# Substitutions in an antibody Fv against SecD

The target is the preprotein translocase subunit SecD from Klebsiella pneumoniae.

Target sequence: MEVDMDTALGKLQEQNIDSLRSELRDKGIPYATVRKEDNYGLSIVFRDSAARDQAISYLSPRHRDLVISSQGDNSLKAVMTDERLKEAREYAGSAEH

Starting heavy (HC) and light (LC) chains, each numbered sequentially: VH: EVQLQQSGAELVRPGALVKLSCKASGFTITYVLIHWVKQRPEQGLELIGWIRAKRGKIIYDPKFQDKASITADTSSNTAYLQLSSLTSEDTAVYYCAREQDNALFYWGQGTTLTVSS VL: DIKMTQSPSSMSASLGESVTITCKASRDIGKYLSWYQQKPWKSPKTLIYYANILNDGVPSRFSGSGSGQDYSLTISSLESDDTATYYCLQFYTYPYTFGSGTKLELK

Structure prediction before any mutation:
């Protein structure tokens, strides 16, 4: 039985989503919703672009395993770095052997 | 599947202490906020407080600050509500709920507490 | 504390009609308002969050609107399954507060 890579990375995606939700809530940065995106990424819709920019400035240094950038008018996109994805895949693969 | 499974109904005497549990499955309570909600038929829904287990932050509605104690055990993935010095005003259904996107998205089934002399 | 004034407290309506339930906040709550449906002996279900975003799996006949202090839930084309008590909740500032509820009964 091999480890299901999609399941393992999907759980990391869910944990990142939950973590960012709680951090924004704790800091008081107003956001509307967080959504799953491709490549185990996420997006966050904000009330306005000022809140979005505040969130990027706050979250980026706290999440060096994520690449966080502007998306559209009032959103940000966050994806794991290539290095972090490689580490996650290697960990899941080594459990198979 | 996200679920919150609460402990069973309680019948207790005035002045007693009770500890209600809320076990999570399908997610880890460490990364989310868990709220406790009181419901009495005539009084509707009242938020008691919430816990963020990762940093151990707990916030109470002032009305419940001397009544309730909220804790979490991340190793068992369970949140707890302890109620002390029970009176008939504490007779209610108690819910735990997971916060998501500025709302209470996932609710436990509720625990009925009856305080009877 | 933010007071949520929910109205009406109860109402009766016929199958297929549309109804509107309102919540008025004592202060601007920035669309941090959610709507819940509760049936007897059941826990609440989340219908709508952030004033107007429909929760997954909720029928599209439910809709939310509002901003600032004034919010509403509209249920179009009522079905028998819609018999329930409806609550709003503001999530803008602590302590978070519910409306007093609206009991909807079908004629």

All structures and binding effects described here are predictions, and none has been measured.

## LC Y32L

Does LC Y32L leave the Fv binding the target better or worse than the starting design, the initial reference? Neither; predicted binding looks about equal.

LC Tyr32, in CDR-L1, rests against target Pro30 and hydrogen-bonds to the backbone of target Tyr31. Leucine only grazes these residues, which suggests that the ring and its hydrogen bond are dispensable. The reference keeps tyrosine.

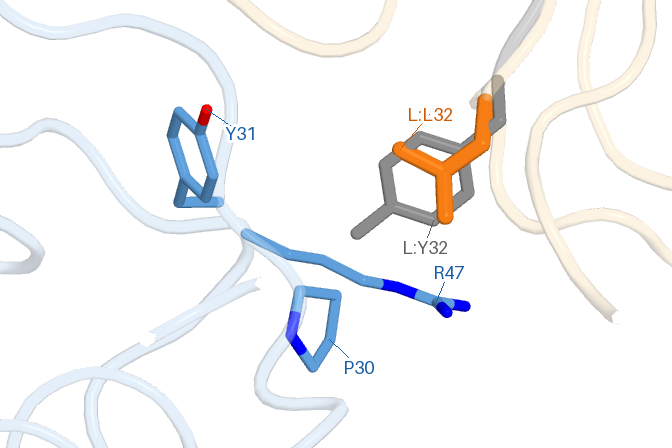
LC Y32L beside target Pro30, Tyr31 and Arg47, with the old side chain gray, the new one orange and target residues blue. Throughout, dashed lines are the polar contacts of just the one model drawn; the text goes by what most predictions agree on, which may be fewer bonds.

## LC Y32K

Does LC Y32K affect binding? It seems to: predicted binding weakens sharply.

With lysine, the Fv cannot be placed reliably on the target. Since leucine is tolerated, the likely problem is a positive charge beside target Pro30 and Arg47. Tyrosine stays.

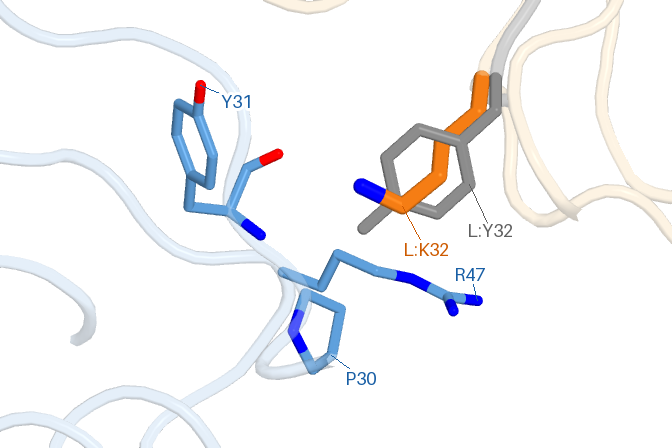
LC Y32K overlaid on the reference pose, with target Pro30, Tyr31 and Arg47.

## HC D101Y

What is the verdict on HC D101Y? It is predicted to be highly detrimental.

HC Asp101, in CDR-H3, forms a salt bridge with target Arg21 and a hydrogen bond with target Thr33. The variant has no dependable binding pose, plausibly because tyrosine cannot supply that compact, charged link. Aspartate is kept.

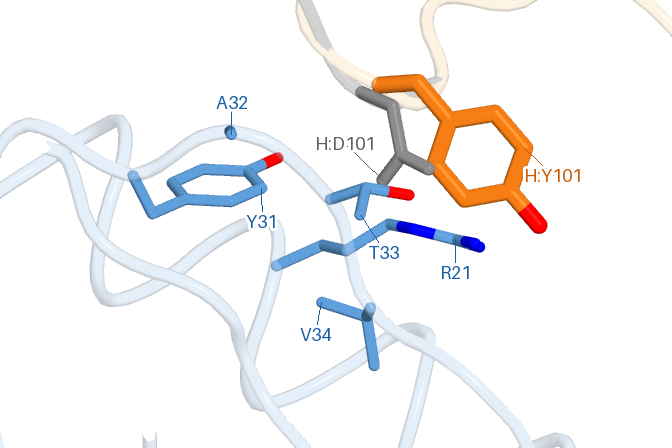
HC D101Y overlaid on the reference pose, near target Arg21, Thr33 and Val34.

## HC E99Q

With HC E99Q, does the Fv bind the target better or worse than the reference does? Much worse, by prediction.

HC Glu99, in CDR-H3, lies against target Arg25 and forms a salt bridge with it. Glutamine has a similar shape but no charge, and no convincing complex emerges. The charge probably matters in this reference, where no other acid pairs with that arginine. The substitution is dropped.

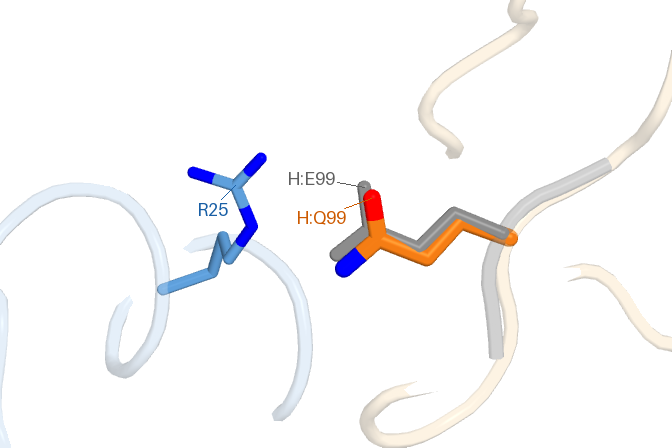
HC E99Q overlaid on the reference pose, beside target Arg25.

## HC E99W

Does HC E99W change how the Fv binds? Apparently so: modelled binding is far weaker.

Tryptophan also removes the charge facing target Arg25, and its large ring may crowd the site. The pose is too uncertain to show new contacts, and the reference stands.

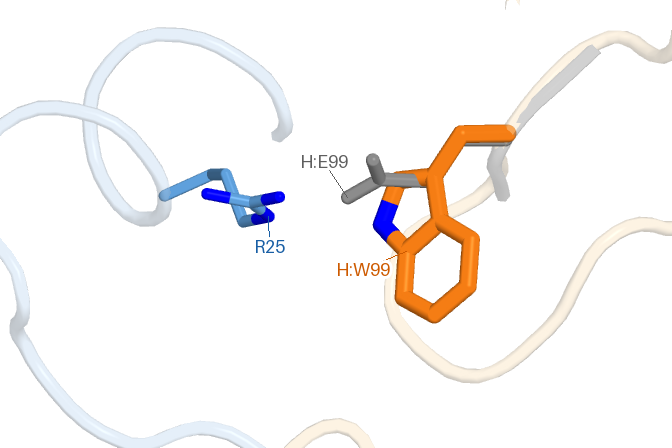
HC E99W superimposed on the reference pose, with target Arg25.

## LC F91L

How does LC F91L fare? It is predicted to be detrimental.

LC Phe91, in CDR-L3, only brushes target Arg25, yet leucine leaves the binding pose uncertain. So faint a contact does not explain the loss, though the ring might help support the neighbouring loops. Phenylalanine remains.

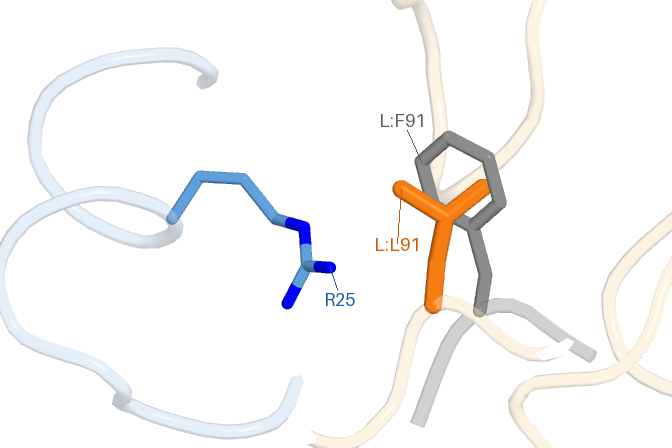
LC F91L beside target Arg25.

## HC D101S

Does HC D101S leave the Fv holding the target more or less tightly than the reference does? Far less tightly, in the computed comparison.

Serine is small and can hydrogen-bond, but it cannot replace the salt bridge to target Arg21, and no reliable pose results. With both a small and a large neutral replacement faring badly, the negative charge looks like the key feature. HC Asp101 stays.

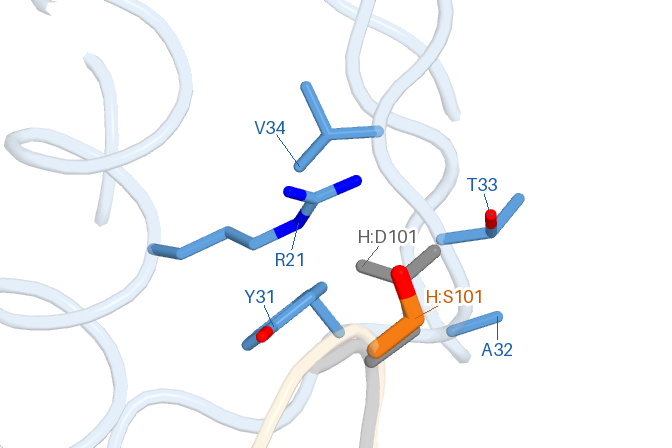
HC D101S overlaid on the reference pose, near target Arg21, Thr33 and Val34.

## HC R52K

Does HC R52K affect predicted binding? It doesn't appear to.

HC Arg52, in CDR-H2, sits against target Ser22 and forms a salt bridge with target Asp26. Lysine keeps that bridge and hydrogen-bonds to the serine. HC Lys57 loses its own bridge to target Asp26, while LC Tyr49 settles against target Thr33. Either positive side chain seems to serve, and the reference retains arginine.

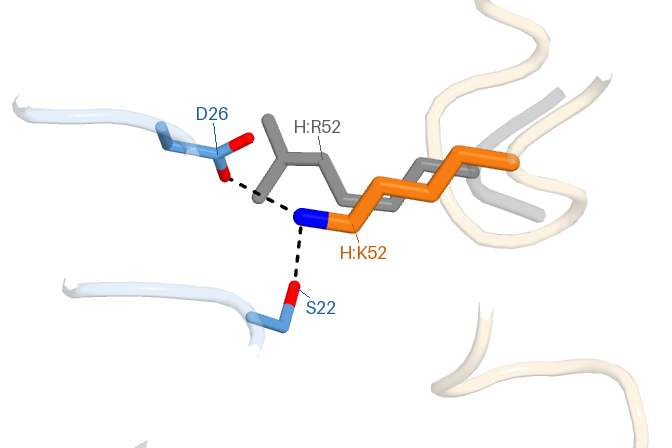
HC R52K with target Ser22 and Asp26.

## HC L33E

What is the verdict on HC L33E? Beneficial, according to the prediction.

HC Leu33, in CDR-H1, touches target Ser22 and Arg25. Glutamate gives up the serine contact but stays against the arginine and adds a salt bridge, a charge match that probably explains the gain. Elsewhere, LC Tyr49 gains packing against target Thr33, and HC Arg52 loses packing against target Asp26. This variant becomes the reference.

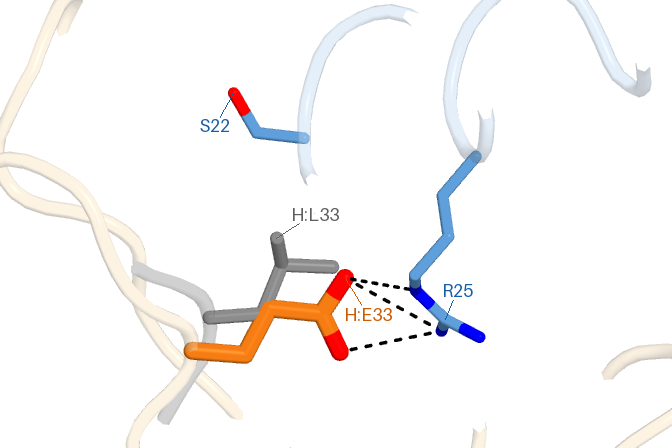
HC L33E with target Ser22 and Arg25.

## HC E99S

Does HC E99S leave the Fv binding the target better or worse than the new reference? Better, as modelled.

Serine loses the salt bridge to target Arg25 and makes no lasting target contact, and HC Glu33 loses its bridge too. However, HC Gln100 gains a hydrogen bond to target Arg21, and the LC Phe91 backbone gains one to target Arg25.

A small side chain may let the loops settle more favorably. Glutamine and tryptophan were tried without HC Glu33, so the contrast could reflect size, the presence of another acid nearby, or both. The reference now carries HC L33E and HC E99S.

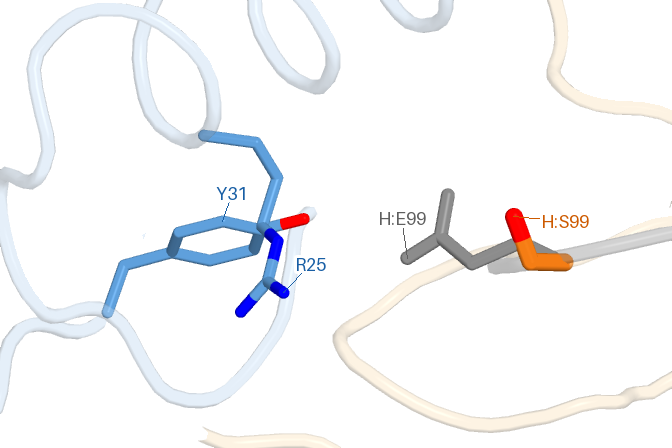
HC E99S with target Arg25 and Tyr31.

## HC R98F

Does HC R98F influence binding? It seems to: computed binding falls steeply.

HC Arg98, in CDR-H3, forms a salt bridge with target Asp18 but lies near the like charge of target Arg21. Phenylalanine removes both attraction and repulsion, and yields no trustworthy pose. The bridge may be worth more than the repulsion costs, so arginine stays.

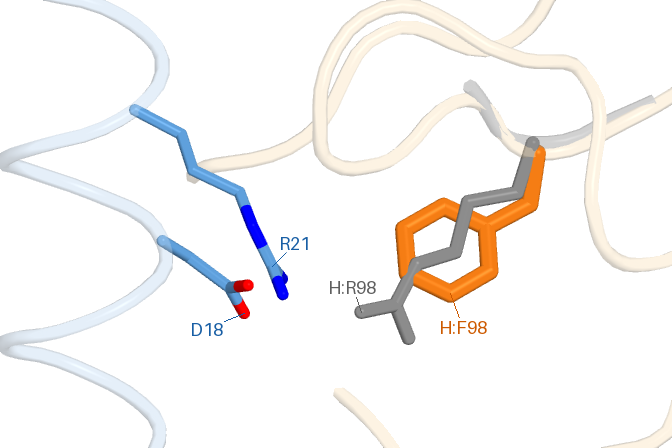
HC R98F overlaid on the reference pose, with target Asp18 and Arg21.

## HC N102D

How should HC N102D be judged? As strongly detrimental to predicted binding.

In the reference, HC Asn102 of CDR-H3 hydrogen-bonds to target Arg25 and to the backbone of target Tyr31, a residue it also leans against. Aspartate gives no well-defined complex. A likely reason is that the amide can donate a hydrogen bond, whereas a carboxylate can only accept. Asparagine is retained.

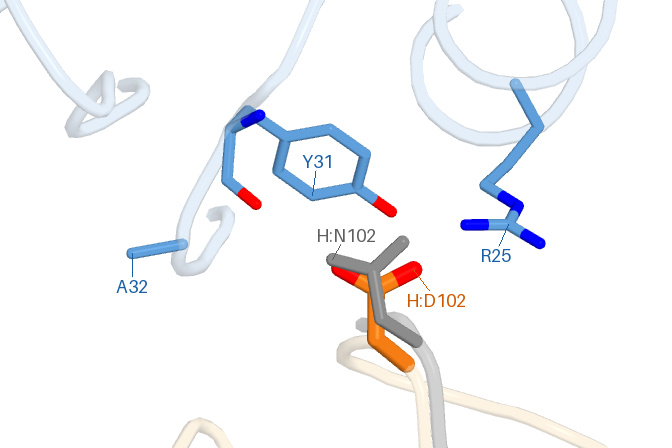
HC N102D overlaid on the reference pose, with target Arg25, Tyr31 and Ala32.

## LC Y49F

With LC Y49F, does the Fv bind the target more or less strongly than the reference does? Neither; binding is expected to be about the same.

The framework residue LC Tyr49 touches target Thr33 and hydrogen-bonds to it. Phenylalanine keeps the ring contact without the bond, and LC Ile53 loses contact with the same threonine. The hydroxyl thus appears optional, but the reference is unchanged.

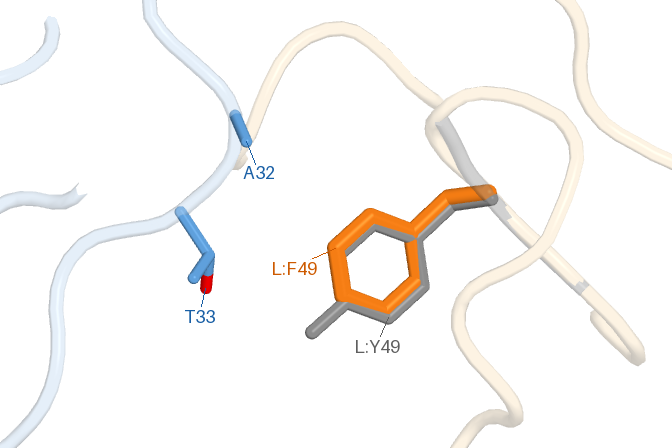
LC Y49F with target Ala32 and Thr33.

## LC Y50I

Does LC Y50I matter for binding? It seems to: predicted binding becomes much weaker.

LC Tyr50, in CDR-L2, lies against target Ala32, and so does isoleucine. The losses come elsewhere. HC Gln100 no longer hydrogen-bonds to target Arg21, nor LC Tyr49 to target Thr33, and HC Asn102 stops packing against target Tyr31. The tyrosine at LC position 50 may brace the surrounding interface, and it is kept.

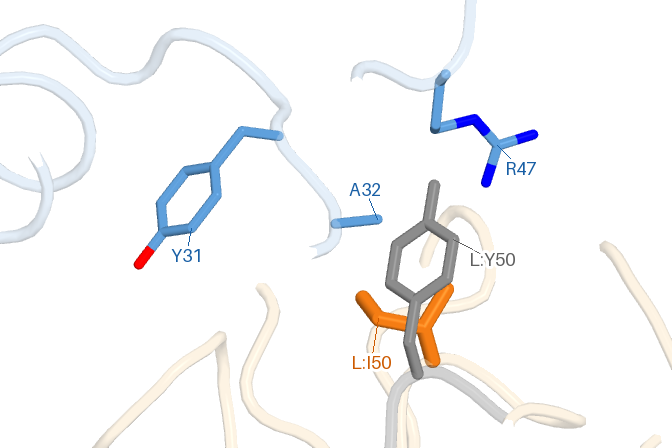
LC Y50I with target Tyr31, Ala32 and Arg47.

## HC R52Y

What is the verdict on HC R52Y? Very detrimental, by prediction.

Tyrosine still touches target Ser22 and adds packing and a hydrogen bond with target Glu23. HC Lys54 gains a salt bridge to that glutamate, and the HC Tyr31 backbone hydrogen-bonds to the serine. However, the bridge from HC Arg52 to target Asp26 disappears, and LC Tyr49 and LC Ile53 stop packing against target Thr33. Given that lysine is tolerated, the positive charge probably outweighs the new contacts. Arginine stays.

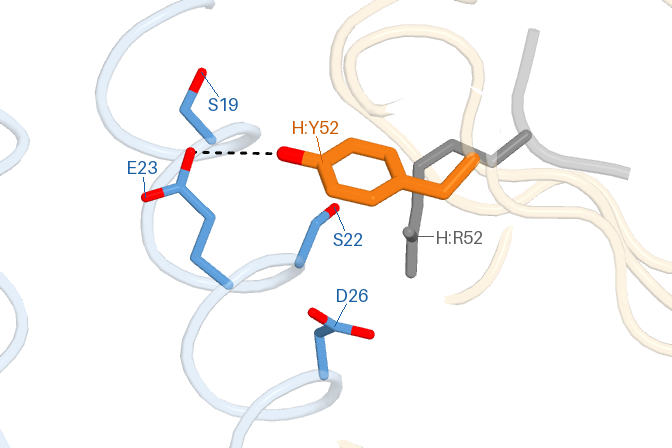
HC R52Y with target Ser19, Ser22, Glu23 and Asp26.

## The final design and what the target favors

The best design combines HC L33E and HC E99S. It is predicted to bind far better than the starting Fv, with moderate confidence in the modelled interface.

Final sequences: VH: EVQLQQSGAELVRPGALVKLSCKASGFTITYVEIHWVKQRPEQGLELIGWIRAKRGKIIYDPKFQDKASITADTSSNTAYLQLSSLTSEDTAVYYCARSQDNALFYWGQGTTLTVSS VL: DIKMTQSPSSMSASLGESVTITCKASRDIGKYLSWYQQKPWKSPKTLIYYANILNDGVPSRFSGSGSGQDYSLTISSLESDDTATYYCLQFYTYPYTFGSGTKLELK

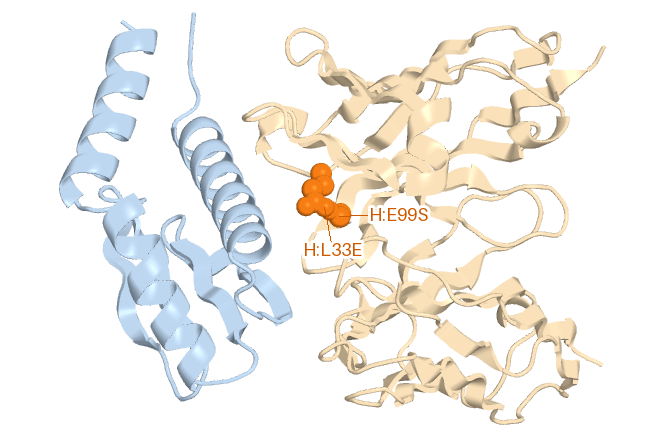
The whole final complex, with the target pale blue, the binder pale orange, and the HC L33E and HC E99S side chains as orange spheres.

Along the target's charged helix, the predictions favor complementary charges: HC Arg98 for target Asp18, HC Asp101 for target Arg21, and arginine or lysine at HC position 52 for target Asp26. Near target Arg25 they favor HC Glu33 together with the small HC Ser99, an arrangement in which hydrogen bonds from HC Asn102, LC Tyr96 and the LC Phe91 backbone hold the arginine.

Along target Pro30 to Thr33, they favor an amide at HC position 102 and tyrosine at LC position 50. LC position 49 accepts phenylalanine, and LC position 32 accepts leucine.

They argue against neutral replacements at HC positions 52, 98 and 101, an acid at HC position 102, lysine at LC position 32, and aliphatic replacements for LC Tyr50 or LC Phe91. Glutamine and tryptophan at HC position 99 are also disfavored, at least while HC position 33 is leucine.